# Reading an Antibody Interface on Ribosomal Protein S8

## The target and its site

The target is ribosomal protein S8 from Alveolata, possibly a single domain of it. S8 is a component of the small ribosomal subunit, where it binds ribosomal RNA.

Target sequence: MQHACEMVVALLRTKALEQRTVYTPLSVQILDLLTREGYIRGFRVEGIKIRILLKQYQGAPVIRNVRVVSKPSRDIWLLPHELKHRTRFNTGLWIMQTPVGVISHRDCIEMGVGGKVLFAVNNGYQHWC

The site combines three kinds of surface. Strand residues W77 and L78, with L79 just beyond them, offer aromatic and greasy side chains. The loop T98, P99 and V100 is compact and mostly nonpolar, and a glycine-rich stretch, G112 to G115, exposes backbone. Beside these lies a helix carrying two acids, D107 and E110, together with M111.

The binder is an antibody Fv, a heavy and a light variable domain. The prefixes H: and L: mark its chains; residues without a prefix belong to the target. Numbering is sequential along each chain.

Starting parent sequence: VH: EVQLVESGGGLVQPGGSLRLSCAASGLTISDKPMRWVRQAPGKGLEWVSLIVSRDRTFYADSVKGRFIISRHNSKNILYLQMNSLRAEDTAVYFCARLHEWLDMDVWGQGTAVTVSA VL: DIQLTQSPSFLSASVGDRVTITCRASQGIYHFFAWYQQKPGRAPKLLIYAADRLHSGVPSRFSGSGSGTVFTLTISSLQPEDFATYYCQQDSGGSVTFGQGTKLEIK

Predicted structure:
Amino acid sequence: MQHACEMVVALLRTKALEQRTVYTPLSVQILDLLTREGYIRGFRVEGIKIRILLKQYQGAPVIRNVRVVSKPSRDIWLLPHELKHRTRFNTGLWIMQTPVGVISHRDCIEMGVGGKVLFAVNNGYQHWC
Amino acid sequence: EVQLVESGGGLVQPGGSLRLSCAASGLTISDKPMRWVRQAPGKGLEWVSLIVSRDRTFYADSVKGRFIISRHNSKNILYLQMNSLRAEDTAVYFCARLHEWLDMDVWGQGTAVTVSA
Amino acid sequence: DIQLTQSPSFLSASVGDRVTITCRASQGIYHFFAWYQQKPGRAPKLLIYAADRLHSGVPSRFSGSGSGTVFTLTISSLQPEDFATYYCQQDSGGSVTFGQGTKLEIK
């Protein structure tokens, strides 16, 4: 969890097209979701490291804002209807941890499965609501 | 009325194959998590497989590589294809719908599978 | 792999008794925990989900509690229809396990 927070926050601050981080299973699941949702170009696992291929738009990172929602001392768990309500005007991505994988808030709502809210990310003027 | 009905069980020899079906009525199973759970005679419950989406399937280690979970969304039917069957696969097989915390709130009545020489 | 151990495995009790069944997990569990009742020849029936929430249609004499590694199912006043086998279940990390079961019999 702490490493995943550091990794995601670091994606905001880099102007580079690549970044490296330490391999963890949770990090890979988060990066896979970010790739599928178009926030990064991709990543490669290279031994104990991950090489992240970053995505830019008009000279700036596609990931413009990150909010860490669940912390080690305070977990935020939401049901599908709570997610639907809280994200009804949101065009960004809430990253959810569930026993069936790290998936988007939209996937949780569609499947009818609750989970833990890890991060909220967006690509611009979309506020956290 | 909400109902799940399993079928396709029977007697089969070791190494054989069998396909179980779970027909849903009064509920839609497309894009909903669905699970197979089995119970050997006189034994406890053992999970078998889970489907949350076409590309997101999970299997117990004891059946991985031999069993395939799938569904037909328009027919509202869940399937379990069982290959390379072994004596230890002998059980009553239940299908179940998962609720918001992956609890199984709707169960079928079960279909019996016997694997013996 | 998370293991669930129920205690007791067998329990003999009389109608009207208060009964407690304990489920211990080898690792911490959160919201993905449930209790089921099963009668011979029948499918299991959900009693408690999310560790402490009563499923619709289940009598209020049933209650669940616990967090982390220890969970309990309590029947406050045992009825004749409550003689059955009870299972706990967890779902975490893509792995699902059941306890071995607790058979509740008439004394």

Every structure and every outcome described here is computed, not measured. Each mutant is compared with the parent sequence, meaning the best design so far.

## CDR-H2 and CDR-L1

The first mutant combines two mutations, H:F58G in CDR-H2 and L:H31F in CDR-L1. One removes an aromatic side chain; the other replaces a polar ring with a nonpolar one. The model does not settle the parent sequence in a reliable position on the target, so what the old residues touch is unknown.

This variant is predicted to bind the target less tightly than the parent sequence, which is therefore kept. The mutant has no reliable pose either, so contacts cannot explain the result, nor can the two mutations be told apart.

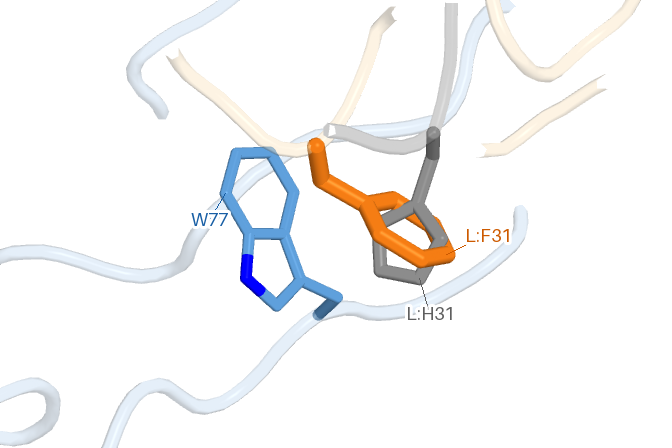
L:H31F near target residue W77; in the close-ups the old side chain is gray, the new one orange and the target's residues blue. In every panel, a dashed line is a polar contact in that particular model; only those that persist from model to model count as bonds in the text.

## CDR-H3 and CDR-L1

The next mutant carries H:L102F in CDR-H3 and L:F32Y in CDR-L1. The first exchanges a branched aliphatic side chain for an aromatic one, and the second adds a hydroxyl to a ring. The contacts of the old residues are again unknown.

Benchmarked against the parent sequence, this variant is predicted to rank far higher for binding, and it becomes the new parent sequence. The model now gives a confident pose. H:F102 packs against T98, P99, V100 and V113, while L:Y32 packs against W77 and P99. A plausible reason is that aromatic rings suit this largely nonpolar surface, though the gain belongs to the pair.

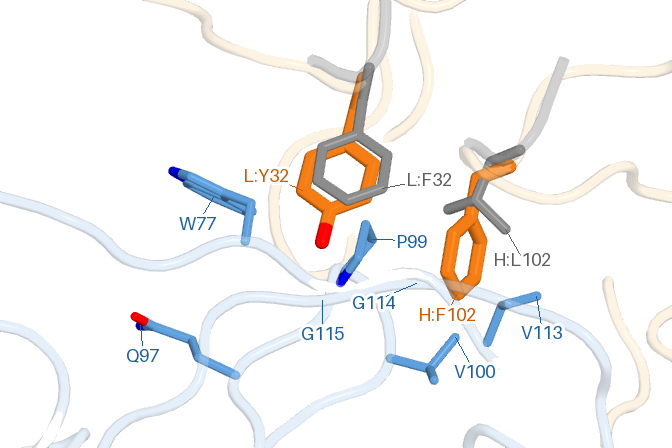
H:L102F and L:F32Y with target residues including W77, P99, V100 and V113.

With a pose available, old contacts can be described. The following mutant has L:H31F, now in the new background, and L:Y32K. In the parent sequence L:H31 packs against W77, and L:Y32 against W77 and P99.

Swapping in this pair is expected to leave a much weaker binder of the target, and the parent sequence stays. The confident pose is lost, and no new contacts can be read. Lysine has no aromatic ring to offer W77 and P99, which may account for part of the loss; the share due to L:H31F is not isolated.

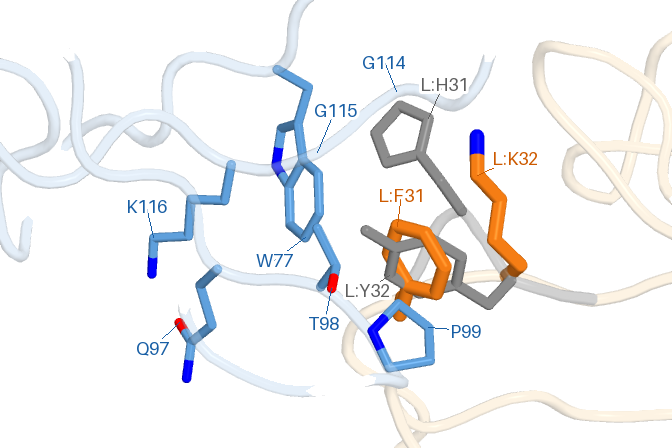
L:H31F and L:Y32K, laid onto the earlier design's pose, with target residues including W77 and P99.

Position L:32 changes again in the next mutant, L:Y32E, accompanied by L:R53L in CDR-L2. The tyrosine has the contacts just described, whereas L:R53 makes no steady contact with the target.

The model predicts that this variant binds the target far less tightly than the parent sequence, which is retained. Once more there is no reliable pose. Glutamate replaces an aromatic ring with a charged chain, a likely poor match for W77 and P99, although L:R53L could also contribute.

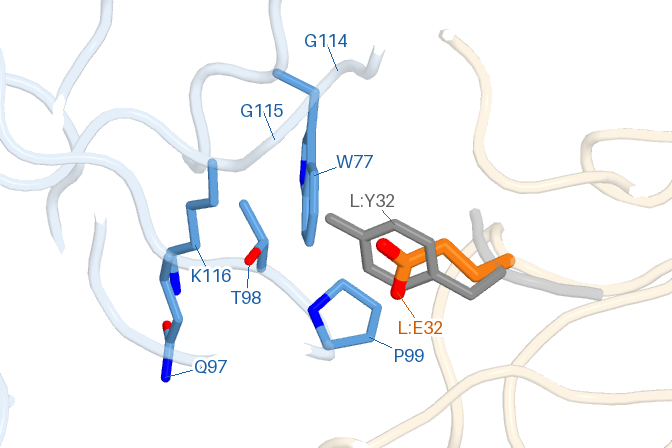
L:Y32E, laid onto the earlier design's pose, with target residues including W77 and P99.

The next mutant pairs H:F102I with L:Y30V. H:F102 packs against T98, P99, V100 and V113, and L:Y30 packs against W77. Both mutations keep a nonpolar side chain but give up a ring.

Against the parent sequence, this variant is predicted to rank far lower for binding, so nothing is carried forward. No confident pose remains. The loss of aromatic surface is a reasonable explanation, but the data do not say which ring matters more.

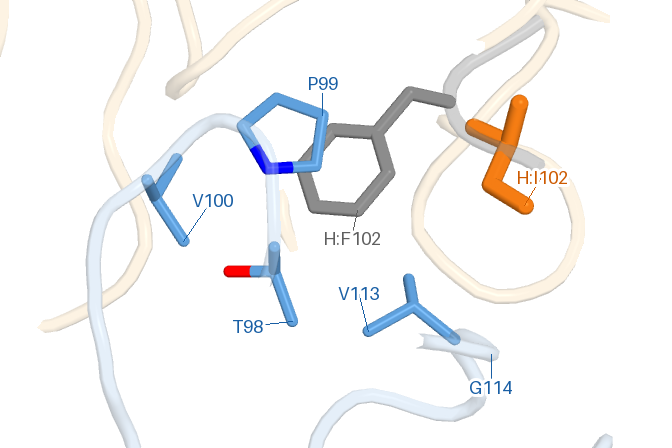
H:F102I, laid onto the earlier design's pose, with target residues T98, P99, V100, V113 and G114.

## CDR-H2, CDR-L3 and the tip of CDR-H3

Here H:F58Y in CDR-H2 is combined with L:G94M in CDR-L3. H:F58 packs against V100. L:G94 contributes through its backbone, which hydrogen-bonds with the backbone of P99.

Swapping in these two mutations is predicted to leave a weaker binder of the target, and the parent sequence stands. The backbone bond at L:94 survives, but H:Y58 has only slight contact with V100. The added hydroxyl may suit nonpolar V100 less well than plain phenylalanine does, with the effect of L:G94M unresolved.

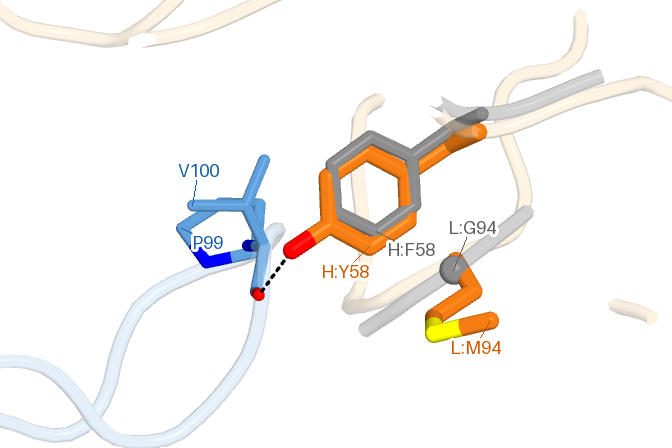
H:F58Y and L:G94M with target residues P99 and V100.

Attention moves to two neighbors in CDR-H3, mutated together as H:E100T and H:W101L. H:E100 packs against L79, and its backbone hydrogen-bonds with that of G114. H:W101 packs against W77, L79 and G114.

This variant is predicted to bind the target far less tightly than the parent sequence, which is kept. The confident pose disappears. Leucine is nonpolar like tryptophan but smaller and not aromatic, so lost packing surface is a likely factor; the part played by H:E100T is unknown.

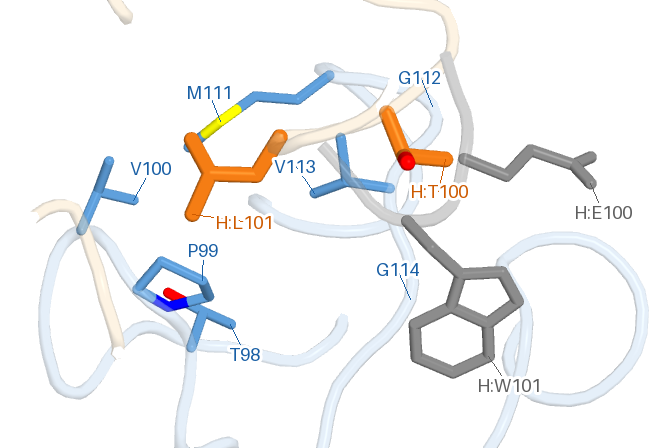
H:E100T and H:W101L, laid onto the earlier design's pose, with target residues including V100, M111 and G114.

## CDR-H1, CDR-L1 and CDR-H3

The next mutant joins H:D31K in CDR-H1 to L:Y32D in CDR-L1. H:D31 packs against E110 even though both are negatively charged. L:Y32 still packs against W77 and P99.

In comparison with the parent sequence, the variant is predicted to rank far lower for binding, and the parent sequence remains in place. There is no confident pose to show whether H:K31 meets E110, as its opposite charge might allow. Replacing the tyrosine ring with a small acid is a probable cause, but the two mutations are not separated.

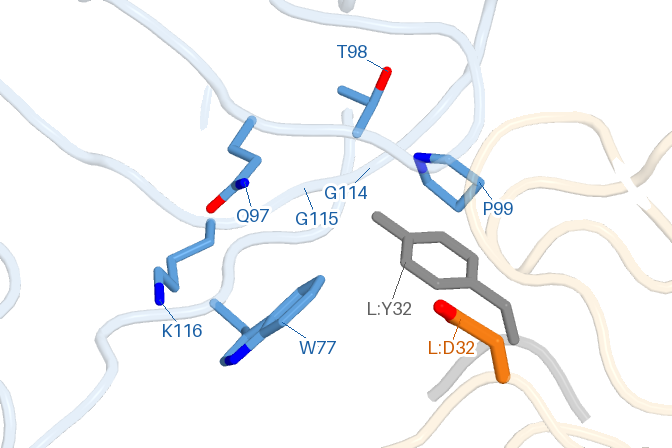
L:Y32D with target residues including W77, P99 and G114.

CDR-H3 returns with H:W101H and H:D103S. H:W101 packs against W77, L79 and G114, while H:D103 has no steady target contact.

Swapping in this pair is predicted to leave a far weaker binder of the target, so the parent sequence is unchanged. The pose is again unreliable. Histidine is aromatic, but it is smaller and more polar than tryptophan, which may make it a poorer partner for W77 and L79. H:D103S cannot be excluded as a contributor.

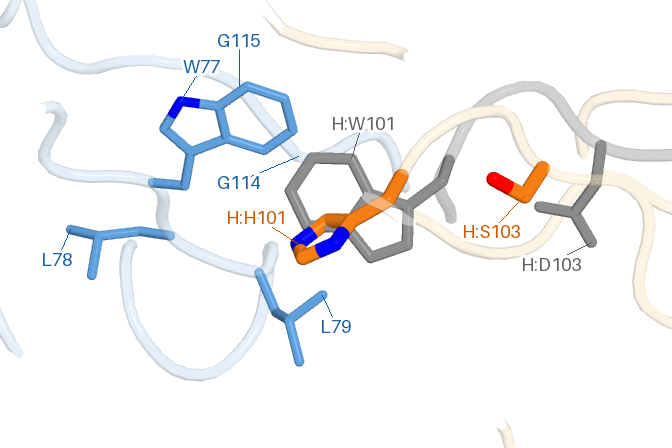
H:W101H and H:D103S with target residues W77, L78, L79, G114 and G115.

## CDR-H2 and CDR-L3

Two loops on different chains change in the next mutant, through H:S53T and L:D91F. H:S53 packs against M111, and L:D91 packs against P99.

This variant is predicted to bind the target far less tightly than the parent sequence, which is retained. Yet L:F91 still packs against P99, and H:E100 gains a contact with P80. H:T53 has only slight contact with M111. These modest differences do not explain so large a predicted drop.

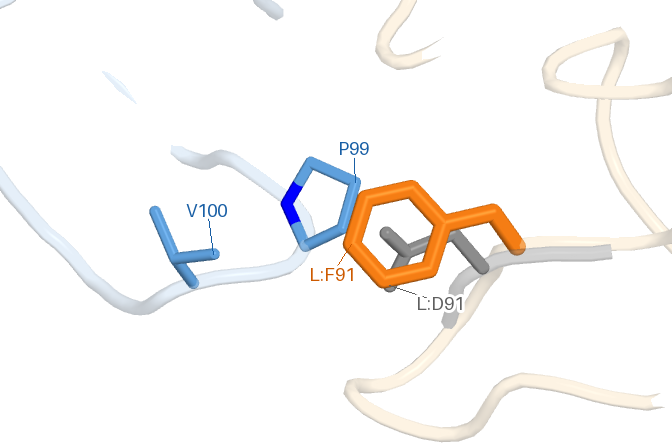
L:D91F with target residues P99 and V100.

The same positions take different residues in H:S53G and L:D91R. The old contacts are as before: H:S53 with M111, and L:D91 with P99.

Set against the parent sequence, this variant is predicted to rank far lower for binding, and it is not carried forward. It has no confident pose. Glycine leaves no side chain to reach M111, and arginine reverses the charge at L:91; either could matter, and neither is isolated.

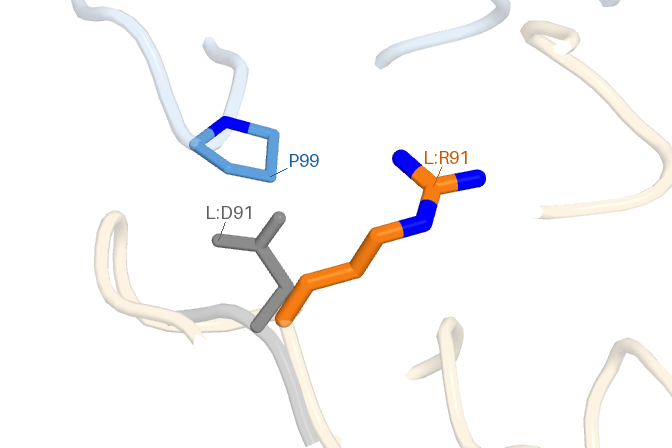
L:D91R, laid onto the earlier design's pose, with target residue P99.

## CDR-H1 and CDR-H2 beside the acidic helix

The next mutant has H:D31L and L:G93S. H:D31 packs against E110 with like charges close together, and L:G93 has only marginal contact with P99.

Swapping in these mutations is predicted to leave about as good a binder of the target, and the parent sequence is kept. H:L31 still packs against E110, and L:S93 remains marginal. Leucine removes the like charge but brings no polar group to E110, which may be why little changes.

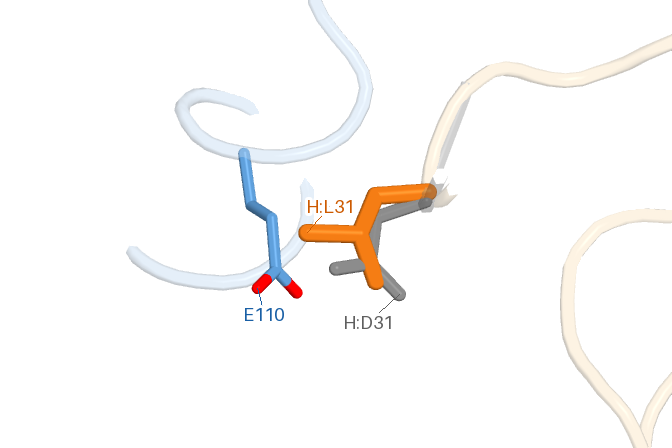
H:D31L with target residue E110.

H:S53W and H:E100Y come next. H:S53 packs against M111; H:E100 packs against L79 and makes its backbone hydrogen bond with G114.

The variant is predicted to bind the target about as tightly as the parent sequence, which again stays. This is despite a larger set of contacts. H:W53 packs against I103, D107 and M111 and hydrogen-bonds to D107, while H:Y100 packs against L79 and P80 and keeps the backbone bond. The contacts alone do not show why these additions bring no predicted gain.

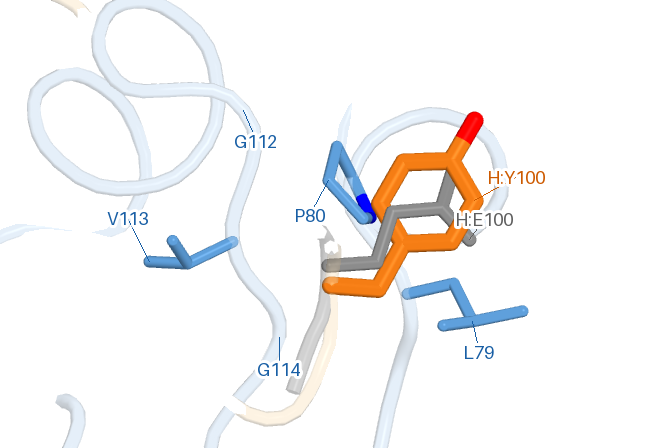
H:E100Y with target residues L79, P80, G112, V113 and G114.

The next mutant combines H:D31N with L:H31Y. H:D31 lies against E110 with its like charge, and L:H31 packs against W77.

Relative to the parent sequence, this variant is predicted to rank higher for binding, and it becomes the new parent sequence. H:N31 packs against E110 and now hydrogen-bonds to it, while L:Y31 keeps the packing on W77. Asparagine is neutral and can hydrogen-bond, a likely better match for an acid than aspartate, though L:H31Y may share the credit.

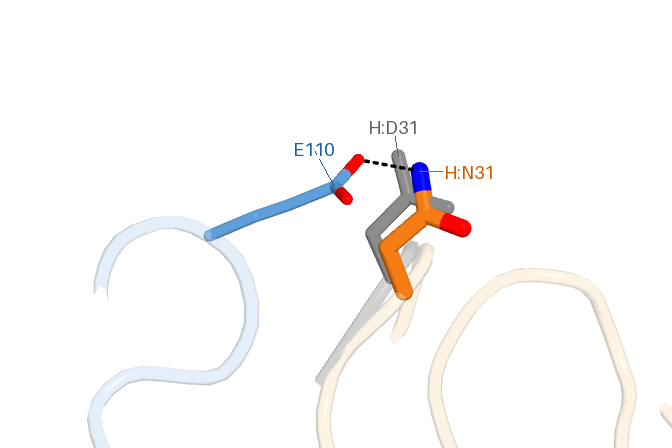
H:D31N with target residue E110.

H:S53N is then paired with L:S92G. H:S53 packs against M111, and L:S92 has no steady target contact.

Swapping in this pair is predicted to leave a stronger binder of the target, and the variant is carried forward as the parent sequence. H:N53 hydrogen-bonds to D107 and E110 and packs against E110 and M111, whereas L:G92 still makes no steady contact. The polar, neutral asparagine side chain plausibly suits the two acids, but the contribution of L:S92G is not isolated.

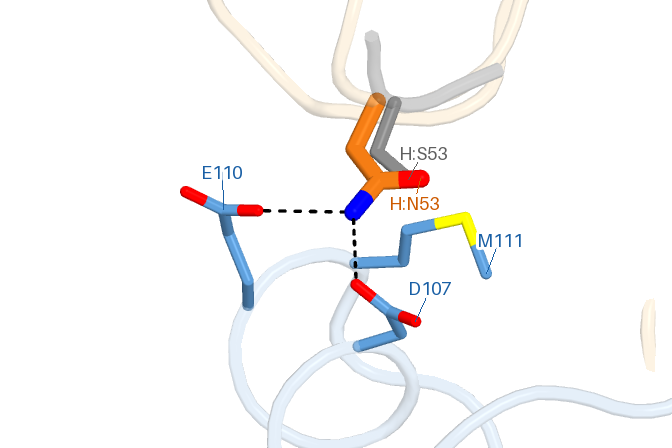
H:S53N with target residues D107, E110 and M111.

## The complete interface

This last variant is the best design overall, and it is predicted to rank far above the starting sequence. It differs from the start by H:D31N, H:S53N, H:L102F, L:H31Y, L:F32Y and L:S92G.

Final sequence: VH: EVQLVESGGGLVQPGGSLRLSCAASGLTISNKPMRWVRQAPGKGLEWVSLIVNRDRTFYADSVKGRFIISRHNSKNILYLQMNSLRAEDTAVYFCARLHEWFDMDVWGQGTAVTVSA VL: DIQLTQSPSFLSASVGDRVTITCRASQGIYYYFAWYQQKPGRAPKLLIYAADRLHSGVPSRFSGSGSGTVFTLTISSLQPEDFATYYCQQDGGGSVTFGQGTKLEIK

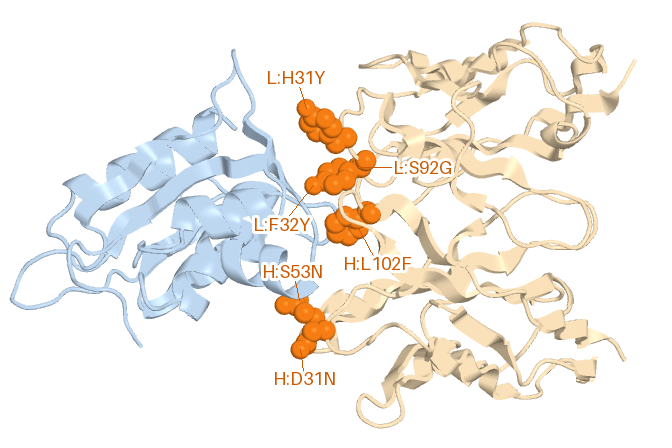
The whole final complex, with the target pale blue, the binder pale orange and the side chains that differ from the start shown as orange spheres.

## What this target wants from a binder

The predictions favor an aromatic core. H:W101 covers W77, L79 and G114; H:F102 covers P99, V100 and V113. L:Y30, L:Y31 and L:Y32 gather on W77, with L:Y32 also reaching P99 and the backbone of G114. Nonaromatic replacements at H:101, H:102, L:30 and L:32 all fall far in the predictions, as does histidine at H:101, but always alongside a second mutation. Lysine and acids at L:32 are the clearest choices to avoid. H:F58, resting on V100, also looks worth keeping, with the same caution about paired changes.

Beside the helix, the predictions favor neutral, polar side chains that can hydrogen-bond: asparagine at H:31 for E110, and at H:53 for D107 and E110. More contact is not automatically better, as tryptophan at H:53 shows. Positive charge has a place too, since H:R54 forms a salt bridge with D107, and H:K32 and H:R56 hydrogen-bond to the backbones of E110 and V100. Those three residues were never varied, so their importance is inferred from the modelled pose alone.

At H:100, the backbone bond with G114 persists with either glutamate or tyrosine, so the side chain may be less critical there. At L:91, aspartate is the safer choice on present evidence, although both replacements came with changes at H:53.